The surface that this binder covers is a mixed one. Exposed aromatic and leucine side chains sit on one loop, a second loop carries neighbouring arginines, and the helices on either side offer leucines, methionines and a few charged groups. It belongs to a bacterial sirohydrochlorin cobaltochelatase, an enzyme that inserts cobalt into a ring-shaped precursor of vitamin B12. The binder is a minibinder of 63 residues, with two helices joined by a short loop. Nothing here was measured: the structures are models, and every effect on binding is a computed judgement, drawn from how well a structure prediction model rated the interface.

Target sequence: MKKSLLVVAHGSRRQASNDEVRALTERVRAESNERFAAIECAFLELAEPSIPDGLERLIADGAAHITVLPYFLAAGRHVIEDIPEEVSTTQSKHPDVHIEIAPYLGTSETMPRLLLTMLADSAATSV

Starting binder: SEALRERYRLLRAVKAAAKVEIYGLEDAGPKGEDDEEDYVSLRRLLVMLNAMEARMERELAAQ

Structure prediction before any mutation:
Amino acid sequence: MKKSLLVVAHGSRRQASNDEVRALTERVRAESNERFAAIECAFLELAEPSIPDGLERLIADGAAHITVLPYFLAAGRHVIEDIPEEVSTTQSKHPDVHIEIAPYLGTSETMPRLLLTMLADSAATSV
Amino acid sequence: SEALRERYRLLRAVKAAAKVEIYGLEDAGPKGEDDEEDYVSLRRLLVMLNAMEARMERELAAQ
């Protein structure tokens, strides 16, 4: 059974920011080459769909296994507390569905240093 | 080269993610010290990403 993917971002009153997440999700869908049964996005606050609504949509479409991917670079309160709490609400309503939370986008607190290392090792020395 | 273009795409993707997260924190208002630390860290990252972007753009233009 193929998994479904829910890309989760914070959400913003600035619709251009939310649309950027939606466009990213569309690109992920286009590049997935049918690896996922469905790929959708959702938001913690300030934009639709909410995380529970996004999960309910996937479940209503037949998802039995959902991976939530936090589109966050910082491993602060949102990744550690808020997203798991939001997911838990829907999980409790659907015990037959397996909802897991993937490592967030910025899985290493050294991400800024990694990017700088890549630049210094390759781009800077090649100039 | 393909390696430089791929690193540029990665940097732009990370910059886009940073901006989305920053805008969310700004719009919702930081709620406590953890949110403030995240915001400050992301702003610092964005400064570094902007500098790297400018450098990579110059290198790409020179190819």

In the starting model, the binder's first helix did much of the work. Ala17 lay against the target's Tyr71 and Leu73 and hydrogen-bonded to Tyr71 through its backbone, while Val20 sat on Val21 and Tyr71. Glu21 rested on Phe72, and its side chain hydrogen-bonded to the backbone of Leu73. Further along, Tyr23 covered Arg14 and Asp27 hydrogen-bonded with Ser12 and Arg13. In the connecting loop, Lys31 formed a salt bridge with Glu45. From the second helix, Asp38 met Ala74, Leu42 met Leu73, and Met52 met Leu119. This design was the first incumbent.

The first variant carried p.Glu37Arg, early in the binder's second helix. Glu37 had made no lasting contact with the target. Predicted affinity was higher, and the variant became the incumbent. Arg37 did not settle on the target either, though Asp27 gained a salt bridge with the target's Arg14. The contacts at position 37 don't explain the gain; one possibility is that a positive charge eased repulsion within a very acidic stretch of the binder.

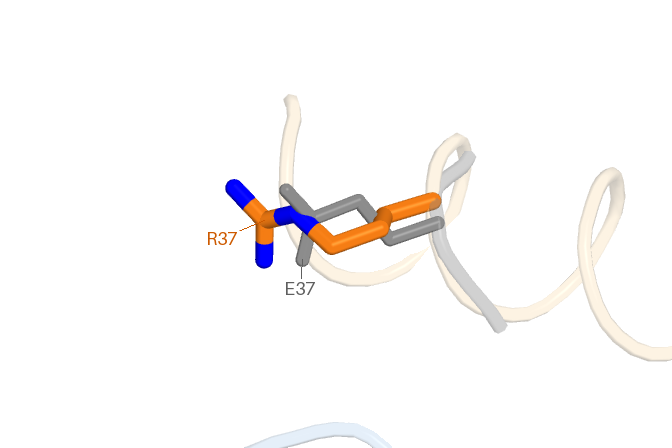
Close-up of p.Glu37Arg, with the old side chain in gray and the new one in orange; target residues would be blue, but none is close enough to be drawn. Throughout, dashed lines are the polar contacts of just the one model drawn; only those that persist from model to model count as bonds in the text.

Next came p.Val14Phe, in the first helix, where Val14 had rested on the target's Met111. The predicted effect was neutral, so the incumbent stayed. Phe14 reached further than valine, touching Leu73 and Leu114 as well as Met111. The larger ring probably suited this greasy patch, yet the added contact brought no predicted benefit by itself.

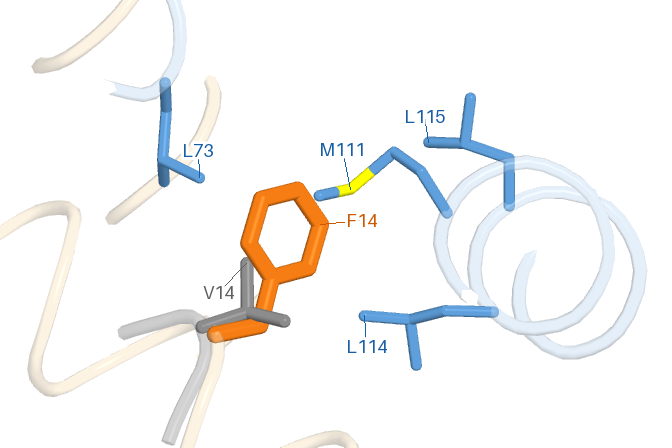
Close-up of p.Val14Phe beside the target's Leu73, Met111, Leu114 and Leu115.

The substitution p.Leu49Phe fell in the second helix, at a leucine with no lasting hold on the target. This variant ranked level with the incumbent, which was kept. Phe49 found no stable partner on the target, which is consistent with a position that matters little to the interface.

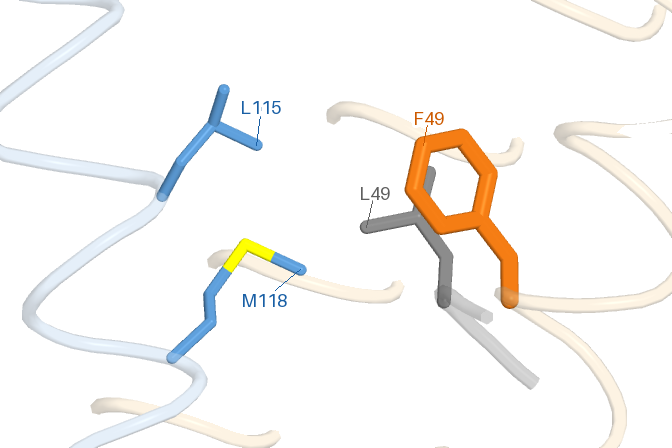
Close-up of p.Leu49Phe, with the target's Leu115 and Met118 drawn.

With p.Lys31Ala, the change moved to the connecting loop. Lys31 had paired its charge with the target's Glu45 and hydrogen-bonded to His78 through its backbone. Predicted affinity was lower, and the substitution was dropped. Ala31 kept only a light touch on Arg77. Alanine has no charge to offer Glu45, which probably accounts for part of the loss.

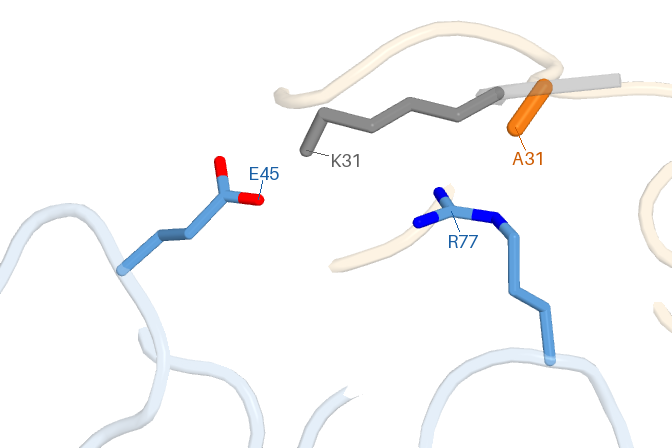
Close-up of p.Lys31Ala near the target's Glu45 and Arg77.

Three substitutions then arrived together: p.Leu10Glu/p.Gly24Lys/p.Leu42Phe. Leu10 had sat on the target's Leu114, Gly24 had lightly met His10, Gly11 and Ser12, and Leu42 had rested on Ala74. The variant ranked far lower than the incumbent and was not carried forward. The model could not place it reliably on the target, so there were no new contacts to interpret. Nor could this variant alone show which of the three did the damage.

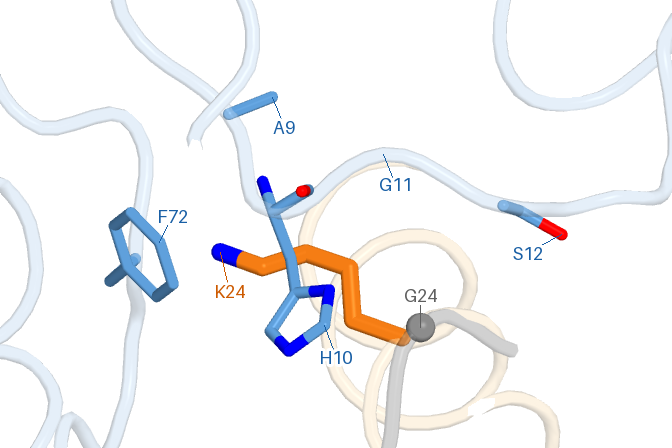
Close-up of p.Gly24Lys, laid onto the earlier design's pose, around the target's Ala9, His10, Gly11, Ser12 and Phe72.

The variant p.Leu42Trp changed one of those positions alone. Leu42, in the second helix, was still resting on the target's Ala74. The predicted effect was strongly negative, and the incumbent held. Once more the binder had no dependable placement. Tryptophan is much bulkier than leucine, and this part of the interface probably had no room for it.

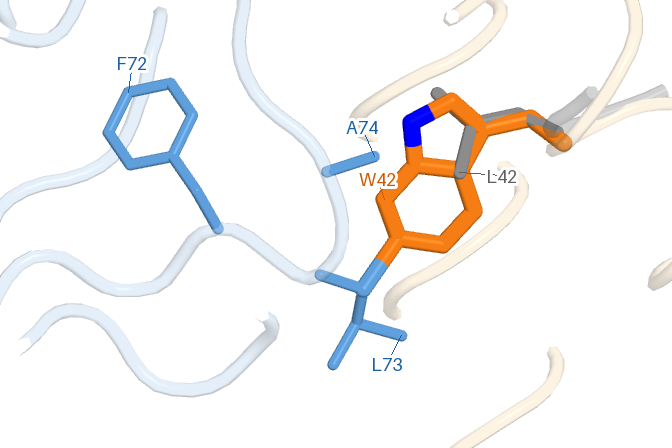
Close-up of p.Leu42Trp by the target's Phe72, Leu73 and Ala74.

Then p.Leu10Glu was tried on its own. Leu10, near the start of the first helix, lay against the target's Leu114. This variant ranked higher than the incumbent and replaced it. Glu10 only grazed Leu114, so the direct contacts don't account for the gain. The result does suggest that the position tolerates a charge, and that glutamate here was not enough to sink the earlier triple variant.

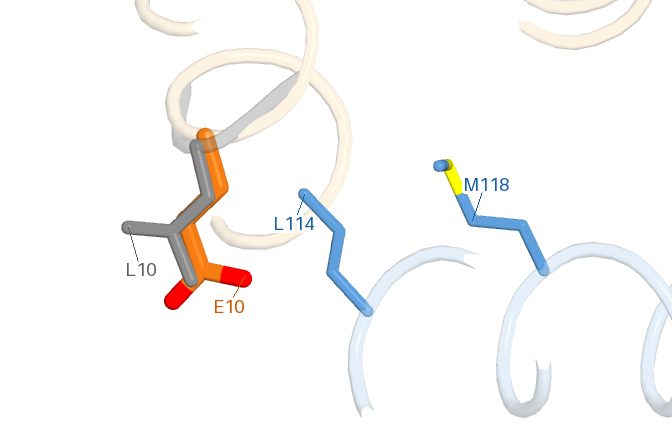
Close-up of p.Leu10Glu near the target's Leu114 and Met118.

One residue along, p.Leu11Val trimmed a side chain that had lightly touched the target's Leu114 and Met118. Predicted affinity was about the same, and the incumbent was retained. Val11 still reached Leu114 but no longer Met118, and the binder's Leu42 lost its contact with Ala74. Valine is smaller but equally nonpolar, which may be why so little changed.

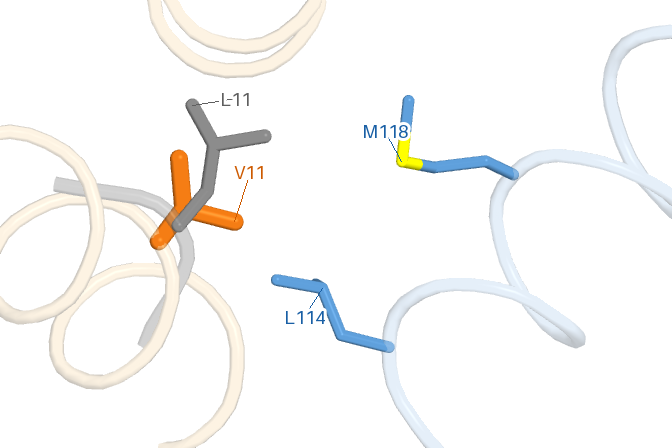
Close-up of p.Leu11Val with the target's Leu114 and Met118.

The substitution p.Ala17Trp went into the middle of the first helix, where Ala17 was tucked against the target's Tyr71 and Leu73. The variant ranked far lower and was set aside. The model lost its reliable placement, leaving no contacts to read. A plausible reason is size: the helix ran close to the target here, and a tryptophan would have needed space that alanine did not.

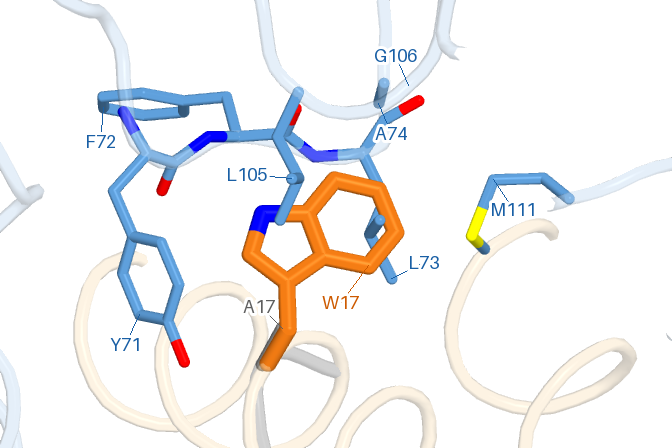
Close-up of p.Ala17Trp, laid onto the earlier design's pose, with target residues including Tyr71, Phe72, Leu73, Ala74 and Met111.

At the neighbouring position, p.Ala16Leu enlarged a residue that had only brushed the target's Glu20 and Tyr71. Predicted affinity was lower, so the incumbent stayed. Leu16 did gain contact with Glu20, Leu24 and Tyr71, and Leu11, Ala13 and Val14 picked up interactions too. In exchange, Val20 lost Tyr71, and Asp27 lost both its hydrogen bond to Ser12 and its salt bridge with Arg14. The extra bulk probably bought nonpolar contact at the expense of better-suited interactions.

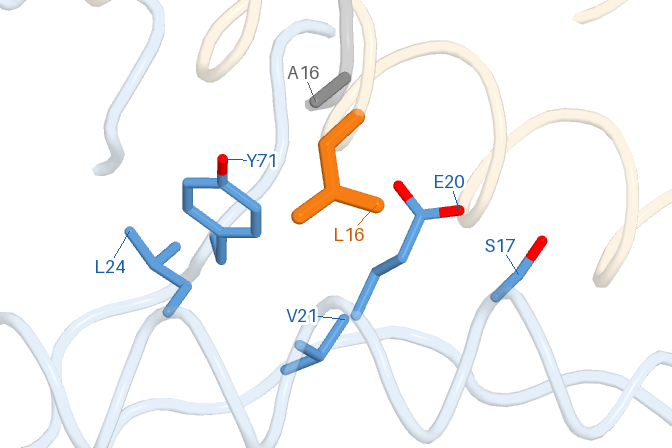
Close-up of p.Ala16Leu around the target's Ser17, Glu20, Val21, Leu24 and Tyr71.

Another triple variant followed: p.Val14Phe/p.Tyr23Asn/p.Pro30Leu. Val14 touched the target's Met111, Tyr23 lay on Arg14, and Pro30, in the loop, had no lasting contact. The predicted effect was positive, and all three substitutions entered the incumbent. Phe14 now met Leu73, Thr110, Met111 and Leu114. Asn23 hydrogen-bonded with Arg14 and Ser17, and also bonded to Arg14 through its backbone. Leu30 stayed clear of the target, while the binder's Glu10 gained contact with Thr110. Asparagine's polarity plausibly suited its new partners, but the gain belongs to the set: Phe14 had been neutral alone in an earlier background, and the other two were not isolated.

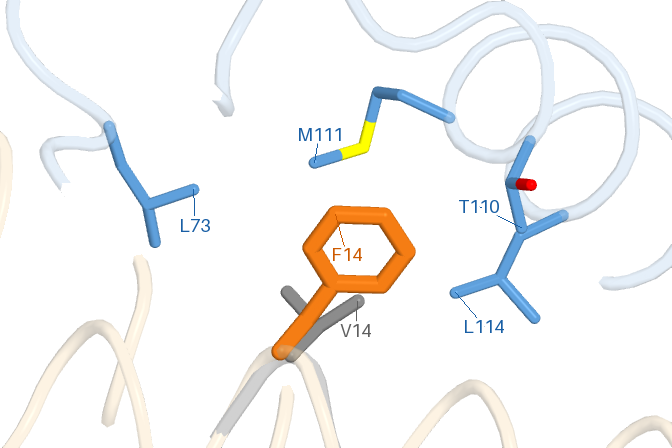
Close-up of p.Val14Phe from the triple variant, with the target's Leu73, Thr110, Met111 and Leu114.

Towards the end of the second helix, p.Arg55Lys swapped one positive charge for another. Arg55 had made slight contact with the target's Asp121 and Ser122. The variant ranked level with the incumbent, which was kept. Lys55 held on to neither residue, and the binder's Arg7 lost its contact with Thr117. Keeping the charge may have helped, but the old contacts were faint enough that little seemed to depend on them.

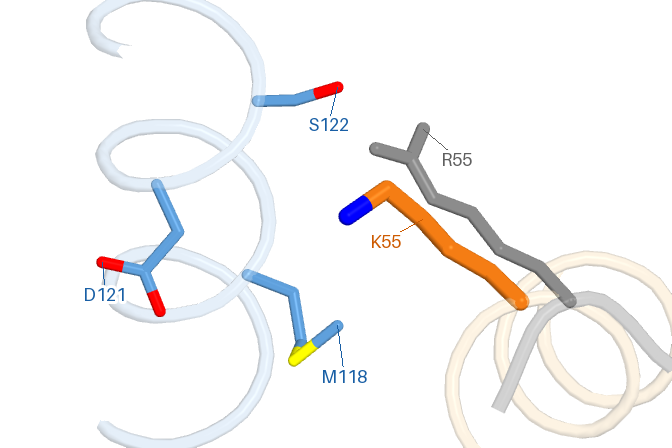
Close-up of p.Arg55Lys near the target's Met118, Asp121 and Ser122.

The substitution p.Leu25Ala shortened a residue near the end of the first helix, one that lightly touched the target's His10 and His78. Predicted affinity was far lower, and leucine was kept. Ala25 retained a faint contact with His10 only. Elsewhere, Met48 gained Met118, while Arg7 lost Thr117 and Lys31 lost its salt bridge with Glu45. Such light contacts hardly explain so large a drop; the lost nonpolar bulk may have mattered more to the binder's own packing.

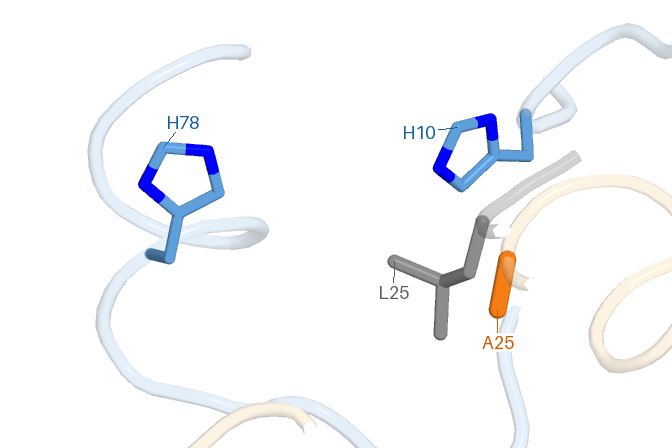
Close-up of p.Leu25Ala beside the target's His10 and His78.

The variant p.Ala17Trp/p.Val20Ile/p.Leu25Phe altered three residues of the first helix. Ala17 held Tyr71 and Leu73, Val20 sat among Glu20, Val21 and Tyr71, and Leu25 brushed His10 and His78, all on the target. It ranked far lower than the incumbent and was rejected. No trustworthy placement emerged. Trp17 had already failed alone in an earlier background, so its bulk is a likely contributor, but the parts played by Ile20 and Phe25 can't be separated out.

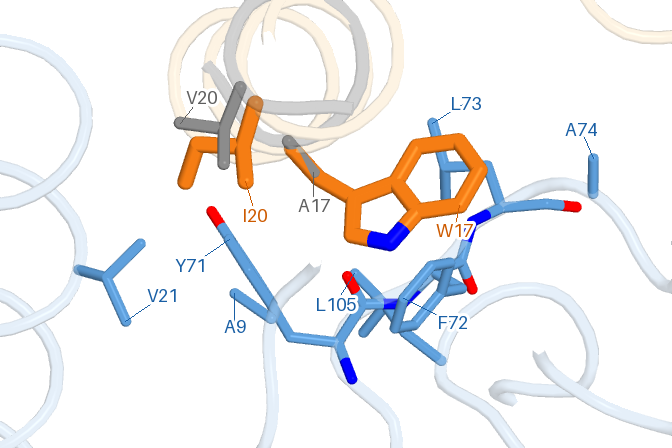
Close-up of p.Ala17Trp and p.Val20Ile, laid onto the earlier design's pose, near target residues including Val21, Tyr71, Phe72, Leu73 and Leu105.

Position 16 changed again with p.Ala16His, replacing an alanine that lightly met the target's Glu20 and Tyr71. The predicted effect was negative, and alanine remained. His16 formed hydrogen bonds with both Glu20 and Tyr71 and lay against them, but Val20 lost its contact with Tyr71, as it had with Leu16. Neither a greasy nor a polar replacement paid off, which suggests that added size was the shared problem.

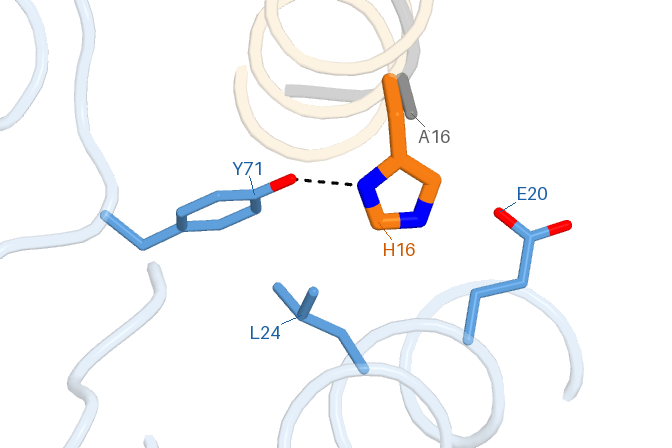
Close-up of p.Ala16His with the target's Glu20, Leu24 and Tyr71.

The triple p.Leu11Ile/p.Ala17Phe/p.Val20His returned to the first helix. Leu11 rested on the target's Met118, Ala17 on Tyr71 and Leu73, and Val20 on Glu20, Val21 and Tyr71. Predicted affinity was far lower, leaving the incumbent in place. The model again gave no usable placement. Phenylalanine's bulk at position 17 is a reasonable suspect given the tryptophan results, though the three effects can't be told apart.

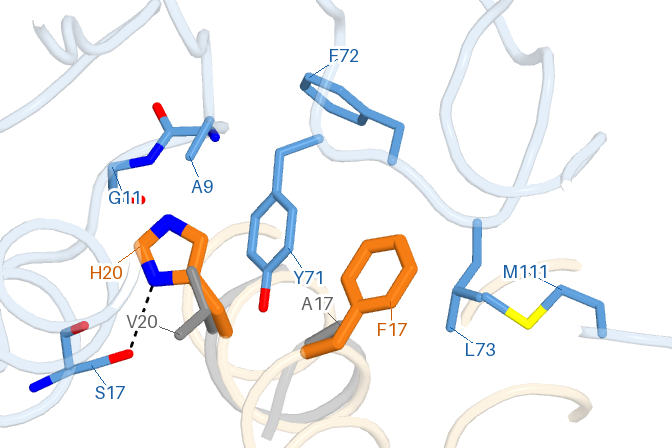
Close-up of p.Val20His and p.Ala17Phe, with target residues including Ser17, Tyr71, Phe72, Leu73 and Met111.

A smaller step came with p.Ala18Val. Ala18 had only a slight contact with the target's Leu73. The variant ranked far lower, and the substitution was discarded. No confident placement survived. Valine is only modestly larger than alanine, so this stretch of helix seemingly had little space to spare.

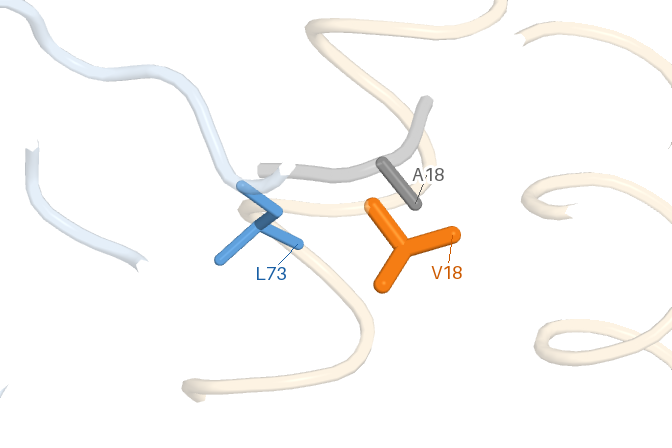
Close-up of p.Ala18Val beside the target's Leu73.

In the second helix, p.Asp38Val replaced an acidic residue lying against the target's Ala74. This variant ranked higher and became the incumbent. Val38 stayed on Ala74, where a nonpolar side chain was probably a better match than a charged one. Around it, Asp34 gained a side-chain hydrogen bond to the backbone of Arg77, and Asp35 came to rest on the same arginine. There were costs: Glu21 lost a hydrogen bond to the backbone of Ala74, and Lys31 gave up Glu45 and ended near Arg77, a like charge.

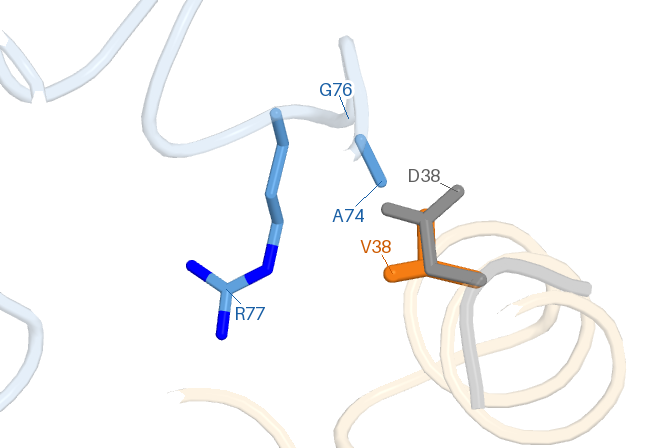
Close-up of p.Asp38Val near the target's Ala74, Gly76 and Arg77.

The variant p.Leu11Val/p.Arg44Ala/p.Glu59Gln combined a contact residue with two that had no lasting contact. Leu11 sat on the target's Leu114; Arg44 and Glu59, both in the second helix, lay away from the target. Predicted affinity was essentially unchanged, and the incumbent stood. Val11 kept its hold on Leu114, while Ala44 and Gln59 made no lasting contact, in keeping with the flat result.

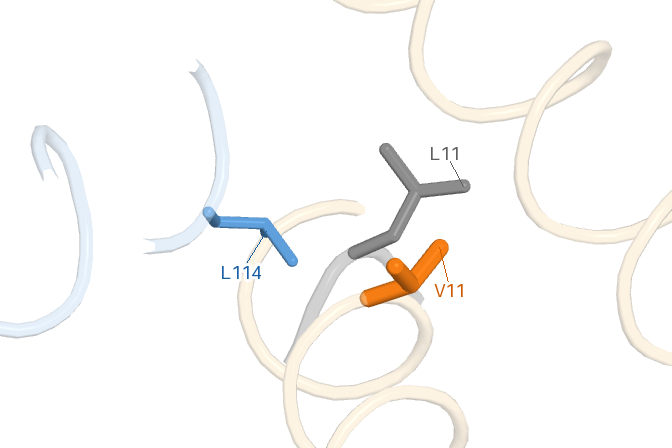
Close-up of p.Leu11Val with the target's Leu114.

The best design overall was therefore the one carrying p.Glu37Arg, p.Leu10Glu, p.Val14Phe, p.Tyr23Asn, p.Pro30Leu and p.Asp38Val. It ranked far higher than the starting binder, and the model placed it with confidence.

Final design: SEALRERYRELRAFKAAAKVEINGLEDAGLKGEDDERVYVSLRRLLVMLNAMEARMERELAAQ

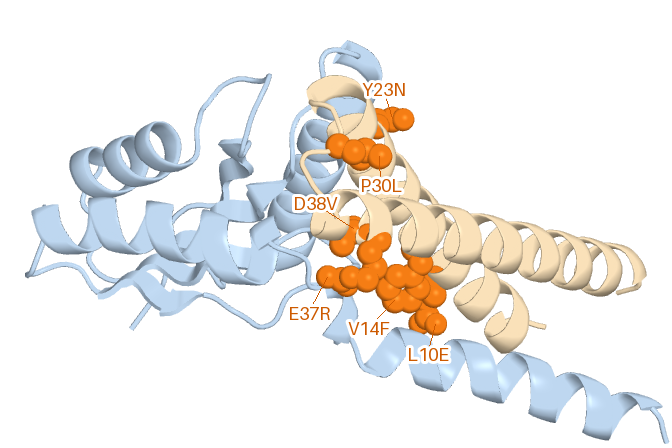
The whole final complex, with the target in pale blue, the binder in pale orange, and the side chains that differ from the start shown as orange spheres.

What the predictions favor, above all, is a slim first helix against the target's Tyr71 and Leu73. Positions 16, 17 and 18 want alanine. Larger residues at 16 lowered predicted affinity, valine at 18 was far worse, and so was tryptophan at 17; phenylalanine at 17 was tried only in company.

Nonpolar side chains suit the neighbouring greasy patches. Phe14 covers Leu73, Met111 and Leu114, although its benefit was never shown in isolation. Position 11 accepts leucine or valine against Leu114. Val38 is favored over aspartate on Ala74. Leucine should stay at 42, where tryptophan failed, and at 25, where alanine did.

Polar and acidic groups suit the arginines. In the final model, Asn23, Glu26 and Asp27 engage Arg14, Asp34 and Asp35 engage Arg77, and Glu10 pairs with Arg113. Only Glu10 has support from a variant of its own; Asn23 came in with two other substitutions, and the rest were never varied. Lys31 is less settled: alanine there lowered predicted affinity early on, yet the best design no longer has the salt bridge with Glu45.

Away from the contacts, positions 49 and 55 tolerated change, while Arg37 helped for reasons the contacts leave open. The main thing to avoid is bulk where the first helix runs closest to the target.